Client: The target is tetratricopeptide repeat protein 28: MKLDKSPFVVVSVIGQELLTASHQGASVVVLEAALKIGTCSLKLRGSVFSALSSAYWSLGNTEKSISYMQQDLEVAKTLGEQELDTCE

The starting nanobody, numbered sequentially, is: QVQLQESGGGLVQAGGSLRLSCTTSGLTPLINVVSWFRQAPGEEREFVGAIRIIGGSTDYADSVKGRFTISRDNAKNTFYLQMNSLKTEDTAVYYCAASLSFSLSRRGSPDYWGQGTQVTVSS

Folding the sequences together gives this model.
């Protein structure tokens, strides 16, 4: 999996670094911006959904945390059905 | 590149304890979960437990809950599986794995795998 140069990857890495640094509020803004940019990779979307779920849990927004965890689960189910994470 | 290396396996008597280590390098910010799996001879690889890199929350298979604990050291390059009250049924090759998402890990589809370490529990 190549992670360089994609706008989605650049923005999502920044968002996840903010989350690692405990800047949860800034993290969700940046990670949601990555979702608006979009990606054809289900695995990369799943990564952002997992991060957003953790971030919103830390912020006390359990509704959004659960919603993103459900989206993470749906991505994993779709990947199981497709067998491959290809952008085509 | 993402690399995972397990160590600490060996022979232990039933009722005993053993701690496995998973030394990591190259984990990217997009990796969210480190997990442990095991595979006994002639069986499918099964989920043992996972820890979220952010927040450190853990989840375990029912068969090991209360006996196994996953933790991370302060250097953040090594993850541990503490195995207590070991049973002969715990005999397996144990694998460390890393995943982009929690649900991929829980469904048995991690993105990166270690080479495995043997744990043998004798009666």
């Amino acid at each position: 999996m190549k992670l360089d140069k994609s706008p989605f990857v650049v923005v999502s890495v920044i968002g996840q670094e903010l989350l690692t640094a405990s800047h949860q509020g800034a993290s969700v803004v940046v990670l949601e911006a990555a979702l608006k940019i979009g990606t054809c990779s289900l695995k990369l979307r799943g990564s952002v959904f997992s991060a957003l779920s953790s971030a919103y849990w830390s912020l006390g927004n359990t509704e959004k945390s659960i919603s993103y965890m459900q989206q993470d689960l749906e991505v994993a189910k779709t990947l199981g059905e497709q067998e491959l994470d290809t952008c085509e | 590149q993402v690399q995972l290396q397990e160590s600490g396996g060996g022979l232990v008597q039933a009722g005993g304890s053993l701690r496995l280590s998973c030394t990591t390098s190259g984990l990217t910010p997009l990796i969210n979960v480190v997990s442990w799996f095991r595979q006994a001879p002639g069986e499918e690889r099964e989920f043992v437990g996972a820890i979220r890199i952010i927040g450190g929350s853990t989840d375990y298979a029912d068969s090991v809950k209360g006996r196994f604990t996953i933790s991370r050291d302060n250097a953040k390059n090594t993850f541990y599986l503490q195995m207590n009250s070991l049973k002969t049924e715990d005999t397996a090759v144990y694998y460390c794995a890393a995943s982009l998402s929690f649900s991929l890990s829980r469904r048995g589809s991690p993105d990166y795998w270690g080479q495995g370490t043997q744990v043998t529990v004798s009666s």

Consultant: All structures and effects I describe come from a structure prediction model rather than measurement, and may not reflect real binding.

Client: Would the P29S/N32G mutant be preferred over the starting design for engaging the target?

Consultant: No, the parent is predicted to bind far better. In its CDR1, Pro29 rests against target Val13 and Glu17, while Asn32 hydrogen-bonds to target Ser47 and touches Ser50. The mutant cannot be placed reliably. Losing a rigid proline and gaining a glycine may loosen the loop, but the two effects can't be separated.

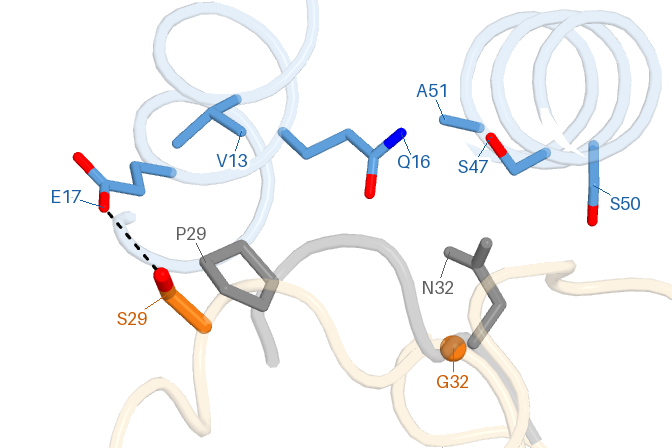
P29S/N32G near target Val13, Glu17 and Ser47, with old side chains gray, new ones orange and target residues blue. Here and below, any dashes link polar atoms that lie close in one sampled model; the description keeps to bonds found in a majority of the models.

Client: Evaluate the effect of N32L alone on affinity.

Consultant: Predicted affinity falls sharply, and the binding position becomes uncertain. Leucine is about the size of asparagine but has no amide to bond with the side chain and backbone of target Ser47, so this parent probably relies on that polar link.

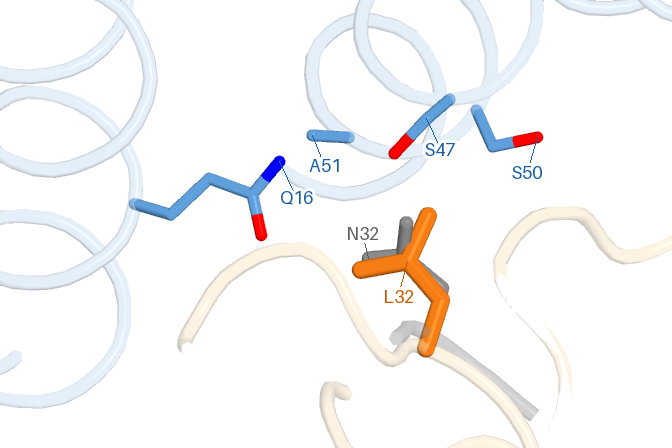
N32L beside target Gln16, Ser47, Ser50 and Ala51.

Client: Should L100P/S103T keep, gain or lose binding?

Consultant: It is likely to lose a great deal, with no dependable fit to the target. In CDR3, Leu100 lies against target Lys43 and Ser47, and Ser103 hydrogen-bonds to target Asp72 and the backbone of Leu73. Threonine keeps the hydroxyl, but its extra methyl may crowd that spot; proline could also distort the loop.

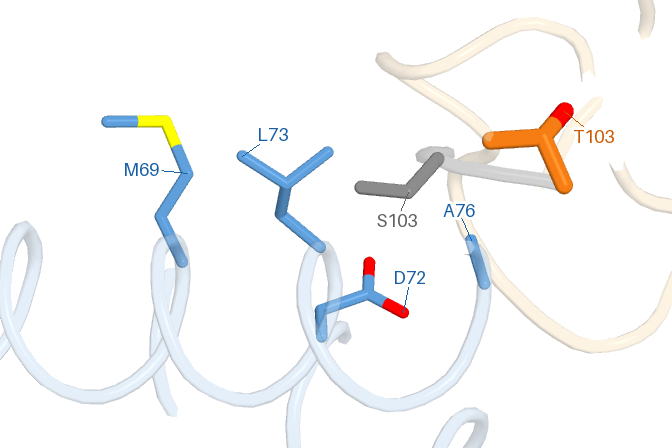
S103T among target Met69, Asp72, Leu73 and Ala76.

Client: Is L100E/S103V a stronger or weaker binder than the parent?

Consultant: Much weaker, by prediction, and again without a trustworthy placement. Glutamate might in principle pair with target Lys43, but it puts a charge where leucine offered a nonpolar surface. Valine removes the hydroxyl facing target Asp72. Either could be responsible.

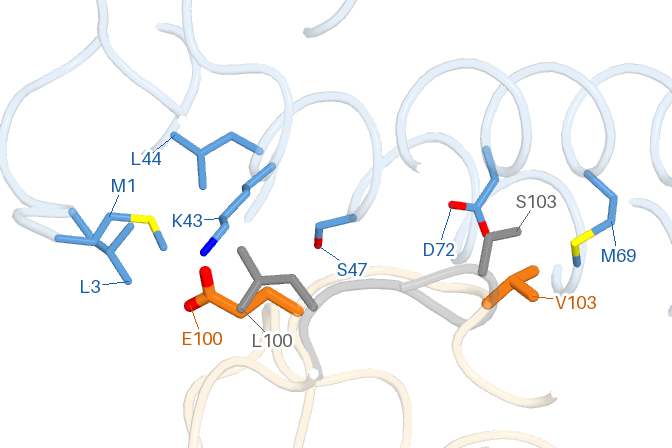
L100E/S103V laid onto the parent's pose, near target Lys43, Leu44, Ser47 and Asp72.

Client: How does L30A/S103I change affinity?

Consultant: It probably lowers it greatly; the model finds no convincing arrangement. The parent's Leu30, in CDR1, reaches target Leu3, Ser12 and Val13, which alanine would struggle to span. Isoleucine brings bulk without a hydroxyl to position 103. I suspect that site needs serine, though it has only changed alongside other swaps.

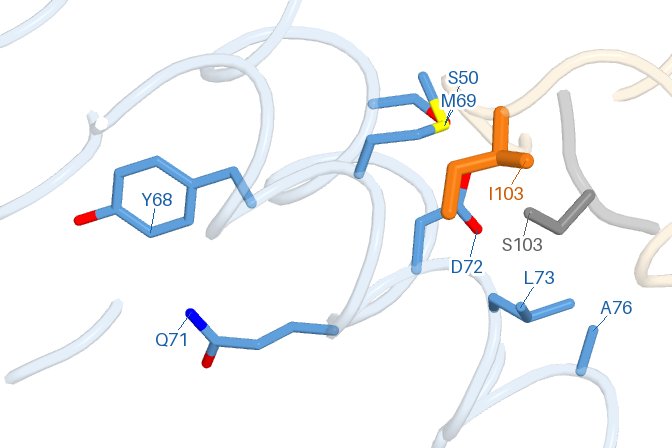
S103I laid onto the parent's pose, near target Met69, Asp72, Leu73 and Ala76.

Client: Is S101L/D111H something I'd regret ordering?

Consultant: Probably, as predicted binding gets far worse and no reliable complex emerges. In CDR3, Ser101 sits against target Gly46 and hydrogen-bonds to Asp72, while the binder's Asp111 forms a salt bridge with target Lys43. The swaps remove both the hydroxyl and the negative charge suited to those partners.

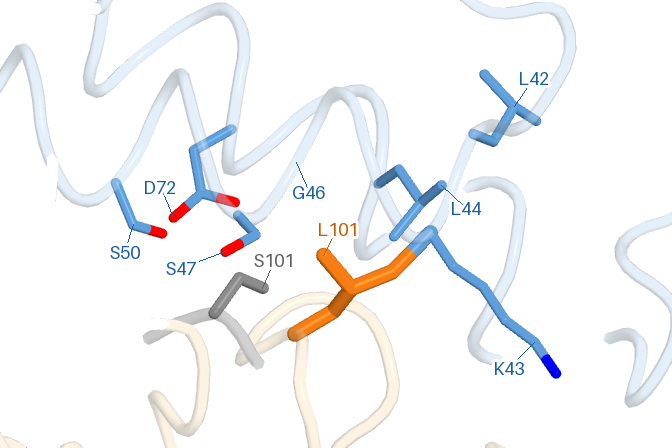
S101L near target Lys43, Gly46, Ser47 and Asp72.

Client: Would P29H be preferred over the parent?

Consultant: No, the parent is expected to bind better. Histidine keeps the contact with target Val13 and hydrogen-bonds to Glu17, where proline only touched. That apparent gain doesn't explain the result; perhaps proline's ring matters more for shaping CDR1.

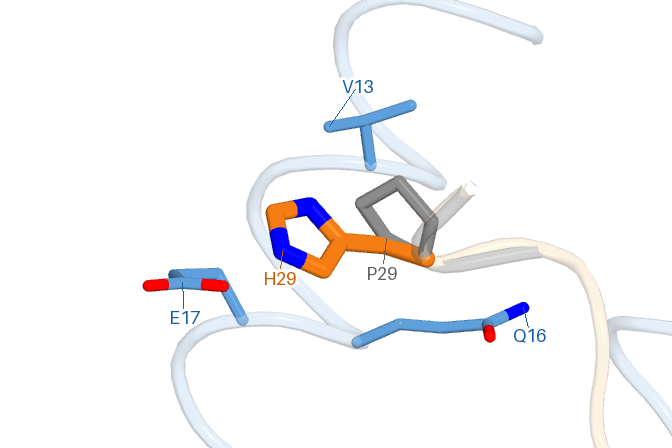
P29H beside target Val13, Gln16 and Glu17.

Client: What is the effect of L100P/F102I on affinity?

Consultant: Predicted affinity decreases. Pro100 still meets target Ser47 but loses Lys43. In the parent, Phe102 touches target Met69 and bonds through its backbone to Ser50; isoleucine only grazes Ser50 and Asp72. The binder's Arg52 gains a hydrogen bond to target Ser50, which apparently doesn't make up for the looser CDR3 fit.

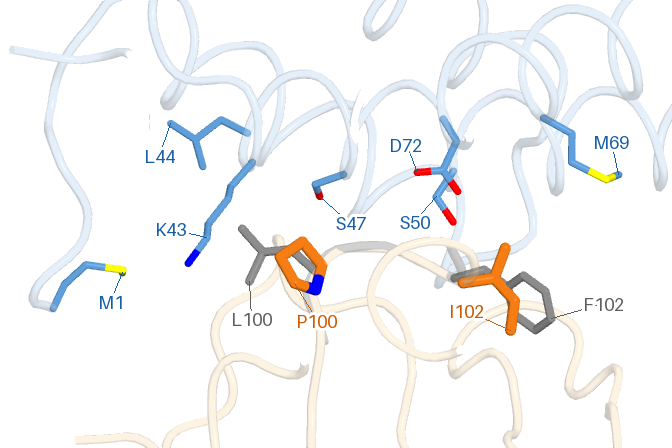
L100P/F102I near target Lys43, Ser47, Ser50, Met69 and Asp72.

Client: Do you expect L100F/S105A to keep, gain or lose binding?

Consultant: It is likely to gain, and it becomes the parent. Phe100 retains leucine's contacts with target Lys43 and Ser47 and adds Met1 and Leu44. The binder's Leu30 also reaches target Leu44 and Gln16, while leaving Val13, and its Asn32 bonds to Gln16. Position 105 in CDR3 makes no lasting contact either way. The broad ring covering more nonpolar surface is a plausible cause, but it isn't tested alone.

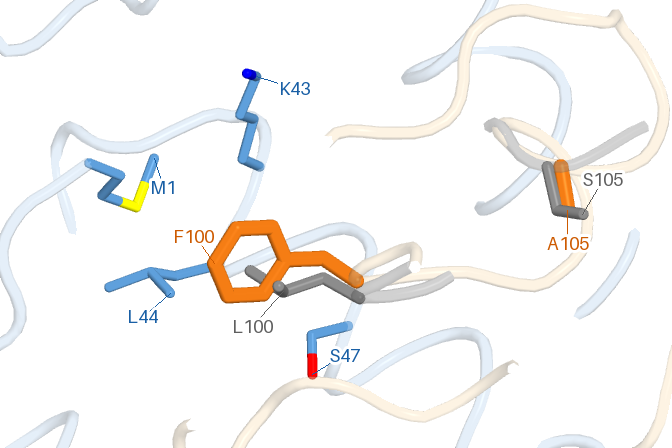
L100F/S105A, with target Met1, Lys43, Leu44 and Ser47.

Client: Is I54S/S109L stronger or weaker than this new parent?

Consultant: Stronger in the prediction, so both swaps carry forward. In CDR2, Ile54 lies against target Gln16 and Leu19; serine keeps Leu19 and adds a hydrogen bond to Thr20. In CDR3, Leu109 brushes target Ala76 and Gly80, where serine had no stable contact. A hydroxyl suits the partly polar CDR2 site, but CDR1 contacts shift too, and neither swap can take sole credit.

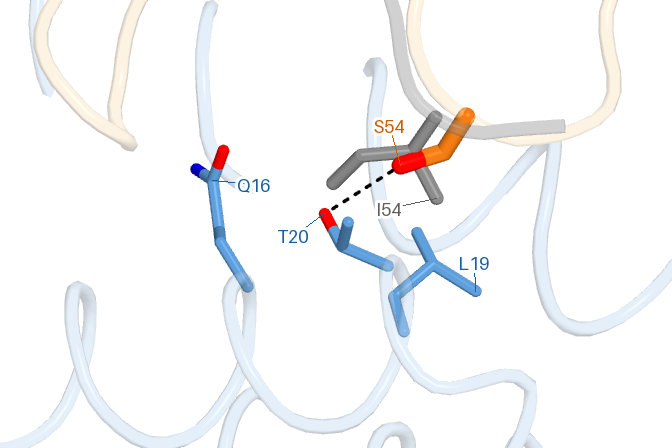
I54S facing target Gln16, Leu19 and Thr20.

Client: How does L30Y/N32H change affinity?

Consultant: It probably lowers it a lot. Tyr30 adds a hydrogen bond to target Ser12 and touches Leu44 but loses Leu3. His32 preserves the bonds to target Ser47 and adds contact with Ser50 and Ala51. Meanwhile, the binder's Thr28 and Pro29 lose target Leu3 and Glu17, respectively. The larger rings may displace CDR1, though the contacts hardly explain so big a drop.

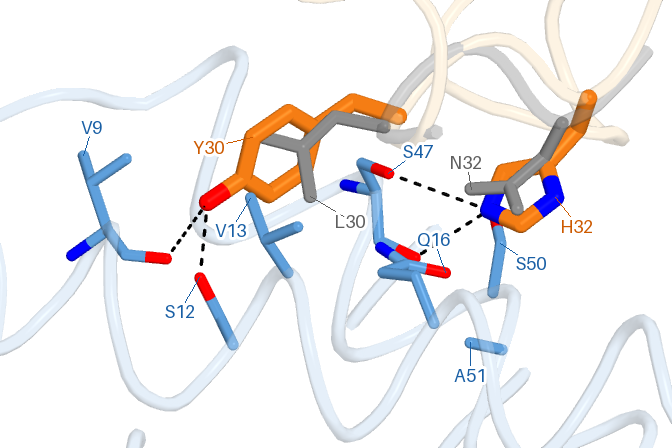
L30Y/N32H near target Ser12, Val13, Gln16, Ser47 and Ser50.

Client: Would I regret ordering P29K?

Consultant: Probably, since modelled binding gets worse. Lysine keeps target Val13 and forms a salt bridge with Glu17, but the binder's Thr28 and Leu30 both lose target Leu3. As with histidine, a polar link to Glu17 seems a poor trade for proline's hold on the loop.

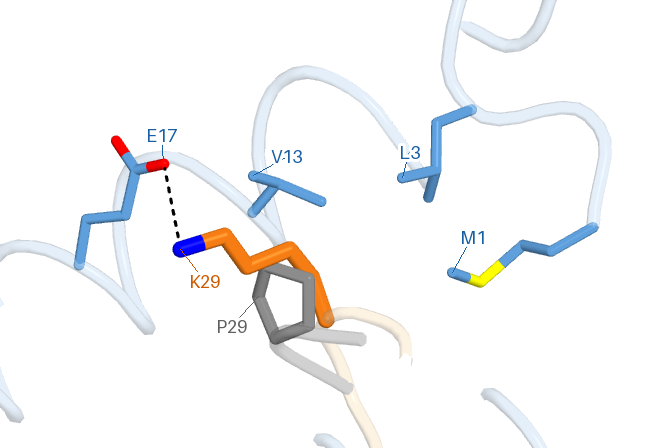
P29K near target Leu3, Val13 and Glu17.

Client: Would R52L be preferred over the parent?

Consultant: Yes, it is predicted to bind better and takes over as parent. In CDR2, Arg52 hydrogen-bonds to target Ser50 and touches target Ser54, whereas leucine only skims those residues and Ala51. The binder's Leu30 now settles against target Phe8, Val9 and Leu44, while its Thr28 and Pro29 lose their contacts. My inference is that removing the long, charged side chain lets CDR1 sit better in that hydrophobic patch.

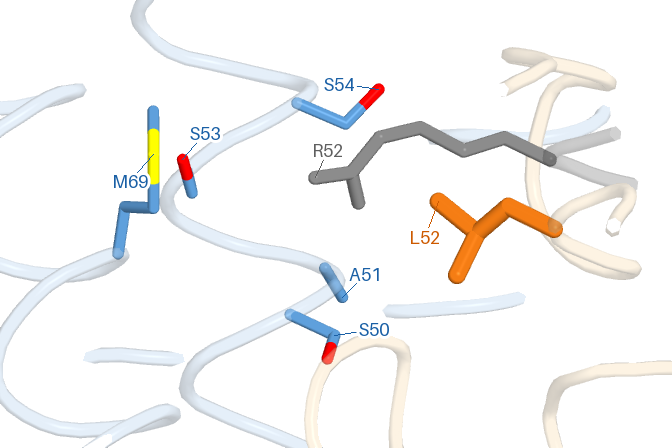
R52L beside target Ser50, Ala51 and Ser54.

Client: Evaluate N32I for its effect on affinity.

Consultant: Computed affinity decreases. In this parent, Asn32 only lightly meets target Gln16, Ser47 and Ala51. Isoleucine presses more firmly against Gln16 and Ser47, but the binder's Leu30 loses target Phe8, Val9 and Val13. Like leucine earlier, a nonpolar side chain seems ill suited to this polar spot, here perhaps by unseating Leu30.

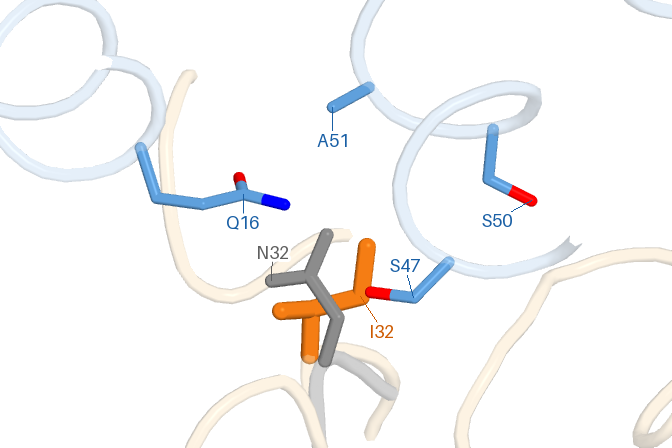
N32I beside target Gln16, Ser47, Ser50 and Ala51.

Client: Is S57R expected to keep, gain or lose binding?

Consultant: It is likely to keep it at about the same level, so the parent stays. In CDR2, Ser57 hydrogen-bonds to target Ser54. Arginine rests against that serine and bonds to target Ser53 instead, apparently an even exchange.

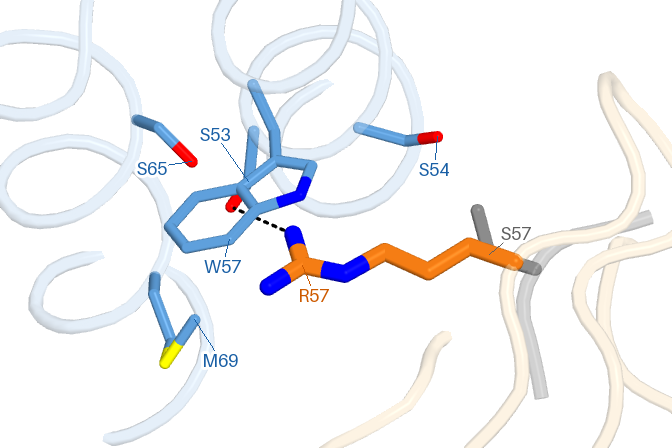
S57R near target Ser53, Ser54 and Trp57.

Client: Is L52F/I53Y stronger or weaker than the parent?

Consultant: Weaker, according to the model. Phe52 makes fuller contact with target Ser50 and Ser54 than leucine does, while neighboring Tyr53 only grazes target Thr20, as isoleucine did. The binder's Leu30 loses target Phe8, and its own Ser54 loses target Gln16. Added bulk in CDR2 may nudge the binder off better contacts, though I can't say which ring matters.

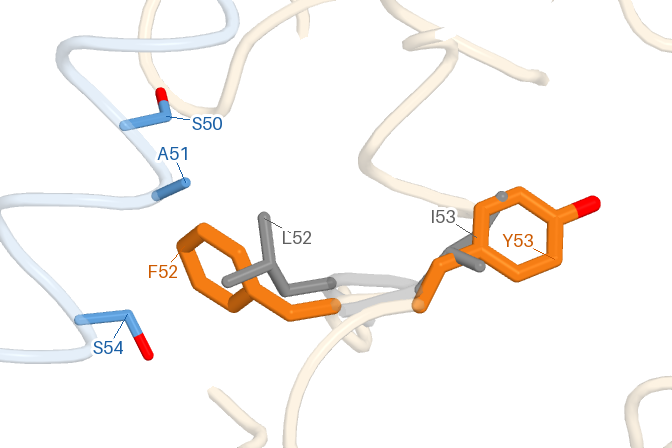
L52F/I53Y, with target Ser50, Ala51 and Ser54.

Client: How does L30I/F100Q change affinity?

Consultant: It probably lowers it substantially. Leu30 spans target Phe8, Val9, Ser12, Val13 and Leu44, but isoleucine keeps only Leu44 and loses the backbone bond to Ser47. Gln100 retains target Lys43 and its own backbone bond to Ser47, but loses the ring's contact with Leu44. Both swaps thin the nonpolar contact, suggesting that side-chain shape matters here along with hydrophobicity.

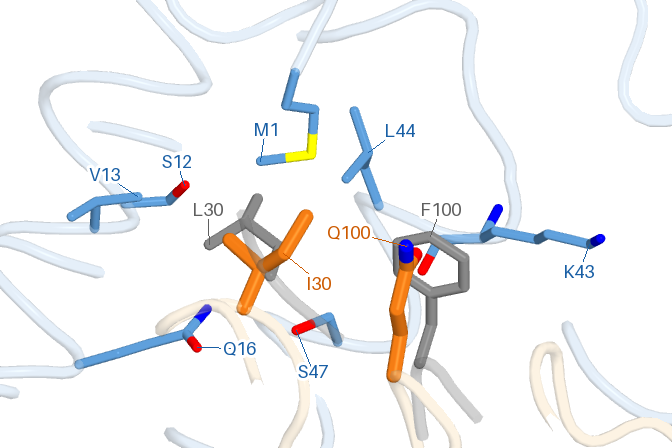
L30I/F100Q near target Ser12, Val13, Lys43, Leu44 and Ser47.

Client: Is I53R/R107Y an order I'd regret?

Consultant: Probably, because predicted binding is far worse. Arg53 gains a hydrogen bond to target Thr20, which isoleucine merely brushed. In CDR3, Arg107 lies along target Ala76 and Lys77, while tyrosine touches Leu73 instead. The binder's Leu30 also loses target Phe8, Val9 and Leu44, which may be the main cost, whichever swap causes it.

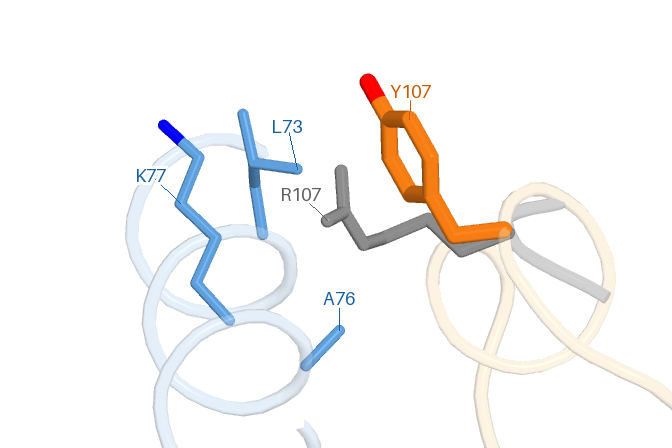
R107Y near target Leu73, Ala76 and Lys77.

Client: Which design is best overall?

Consultant: The one carrying R52L/I54S/L100F/S105A/S109L, which is predicted to bind far better than the start, with a confidently modelled interface: QVQLQESGGGLVQAGGSLRLSCTTSGLTPLINVVSWFRQAPGEEREFVGAILISGGSTDYADSVKGRFTISRDNAKNTFYLQMNSLKTEDTAVYYCAASFSFSLARRGLPDYWGQGTQVTVSS

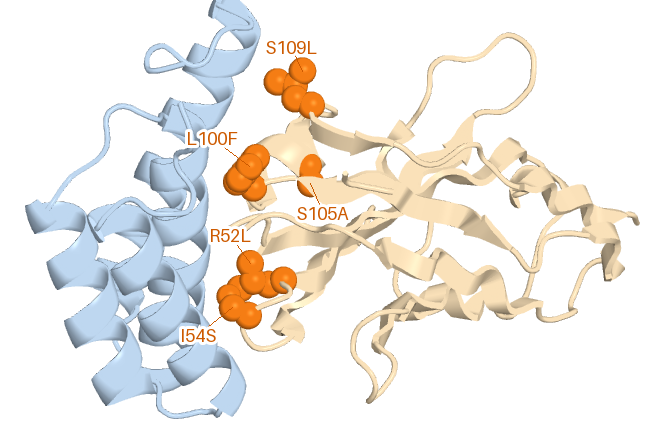
The whole final complex, with the target pale blue, the binder pale orange and side chains that differ from the start as orange spheres.

Client: So what does this target want from a binder?

Consultant: The predictions favor nonpolar anchors on its helices, next to small, well-placed polar groups. The binder's Leu30 covers target Phe8, Val9, Val13 and Leu44, and its Phe100 covers Lys43 and Leu44; both bond through their backbones to target Ser47. In CDR3, the favored pattern is serine at 101 and 103 for target Asp72, Phe102 beside target Ser50, and a negative charge at 111 for target Lys43. The binder's Leu104 and Arg107 extend the interface over target Ala76, Lys77 and Leu79.

In CDR2, the model prefers leucine to arginine at 52, and the best design has a small serine at 54. Position 57 accepts serine or arginine. In CDR1, Pro29 and Asn32 seem worth keeping, even though they end up making little direct contact.

The predictions argue against nonpolar side chains at 32 and, less certainly because those swaps came in pairs, against extra bulk at 53, 101 or 103 and polar replacements at 100. They also warn against chasing an isolated hydrogen bond or salt bridge: several mutants gain one yet fare worse, often as Leu30 loses part of its hydrophobic footing.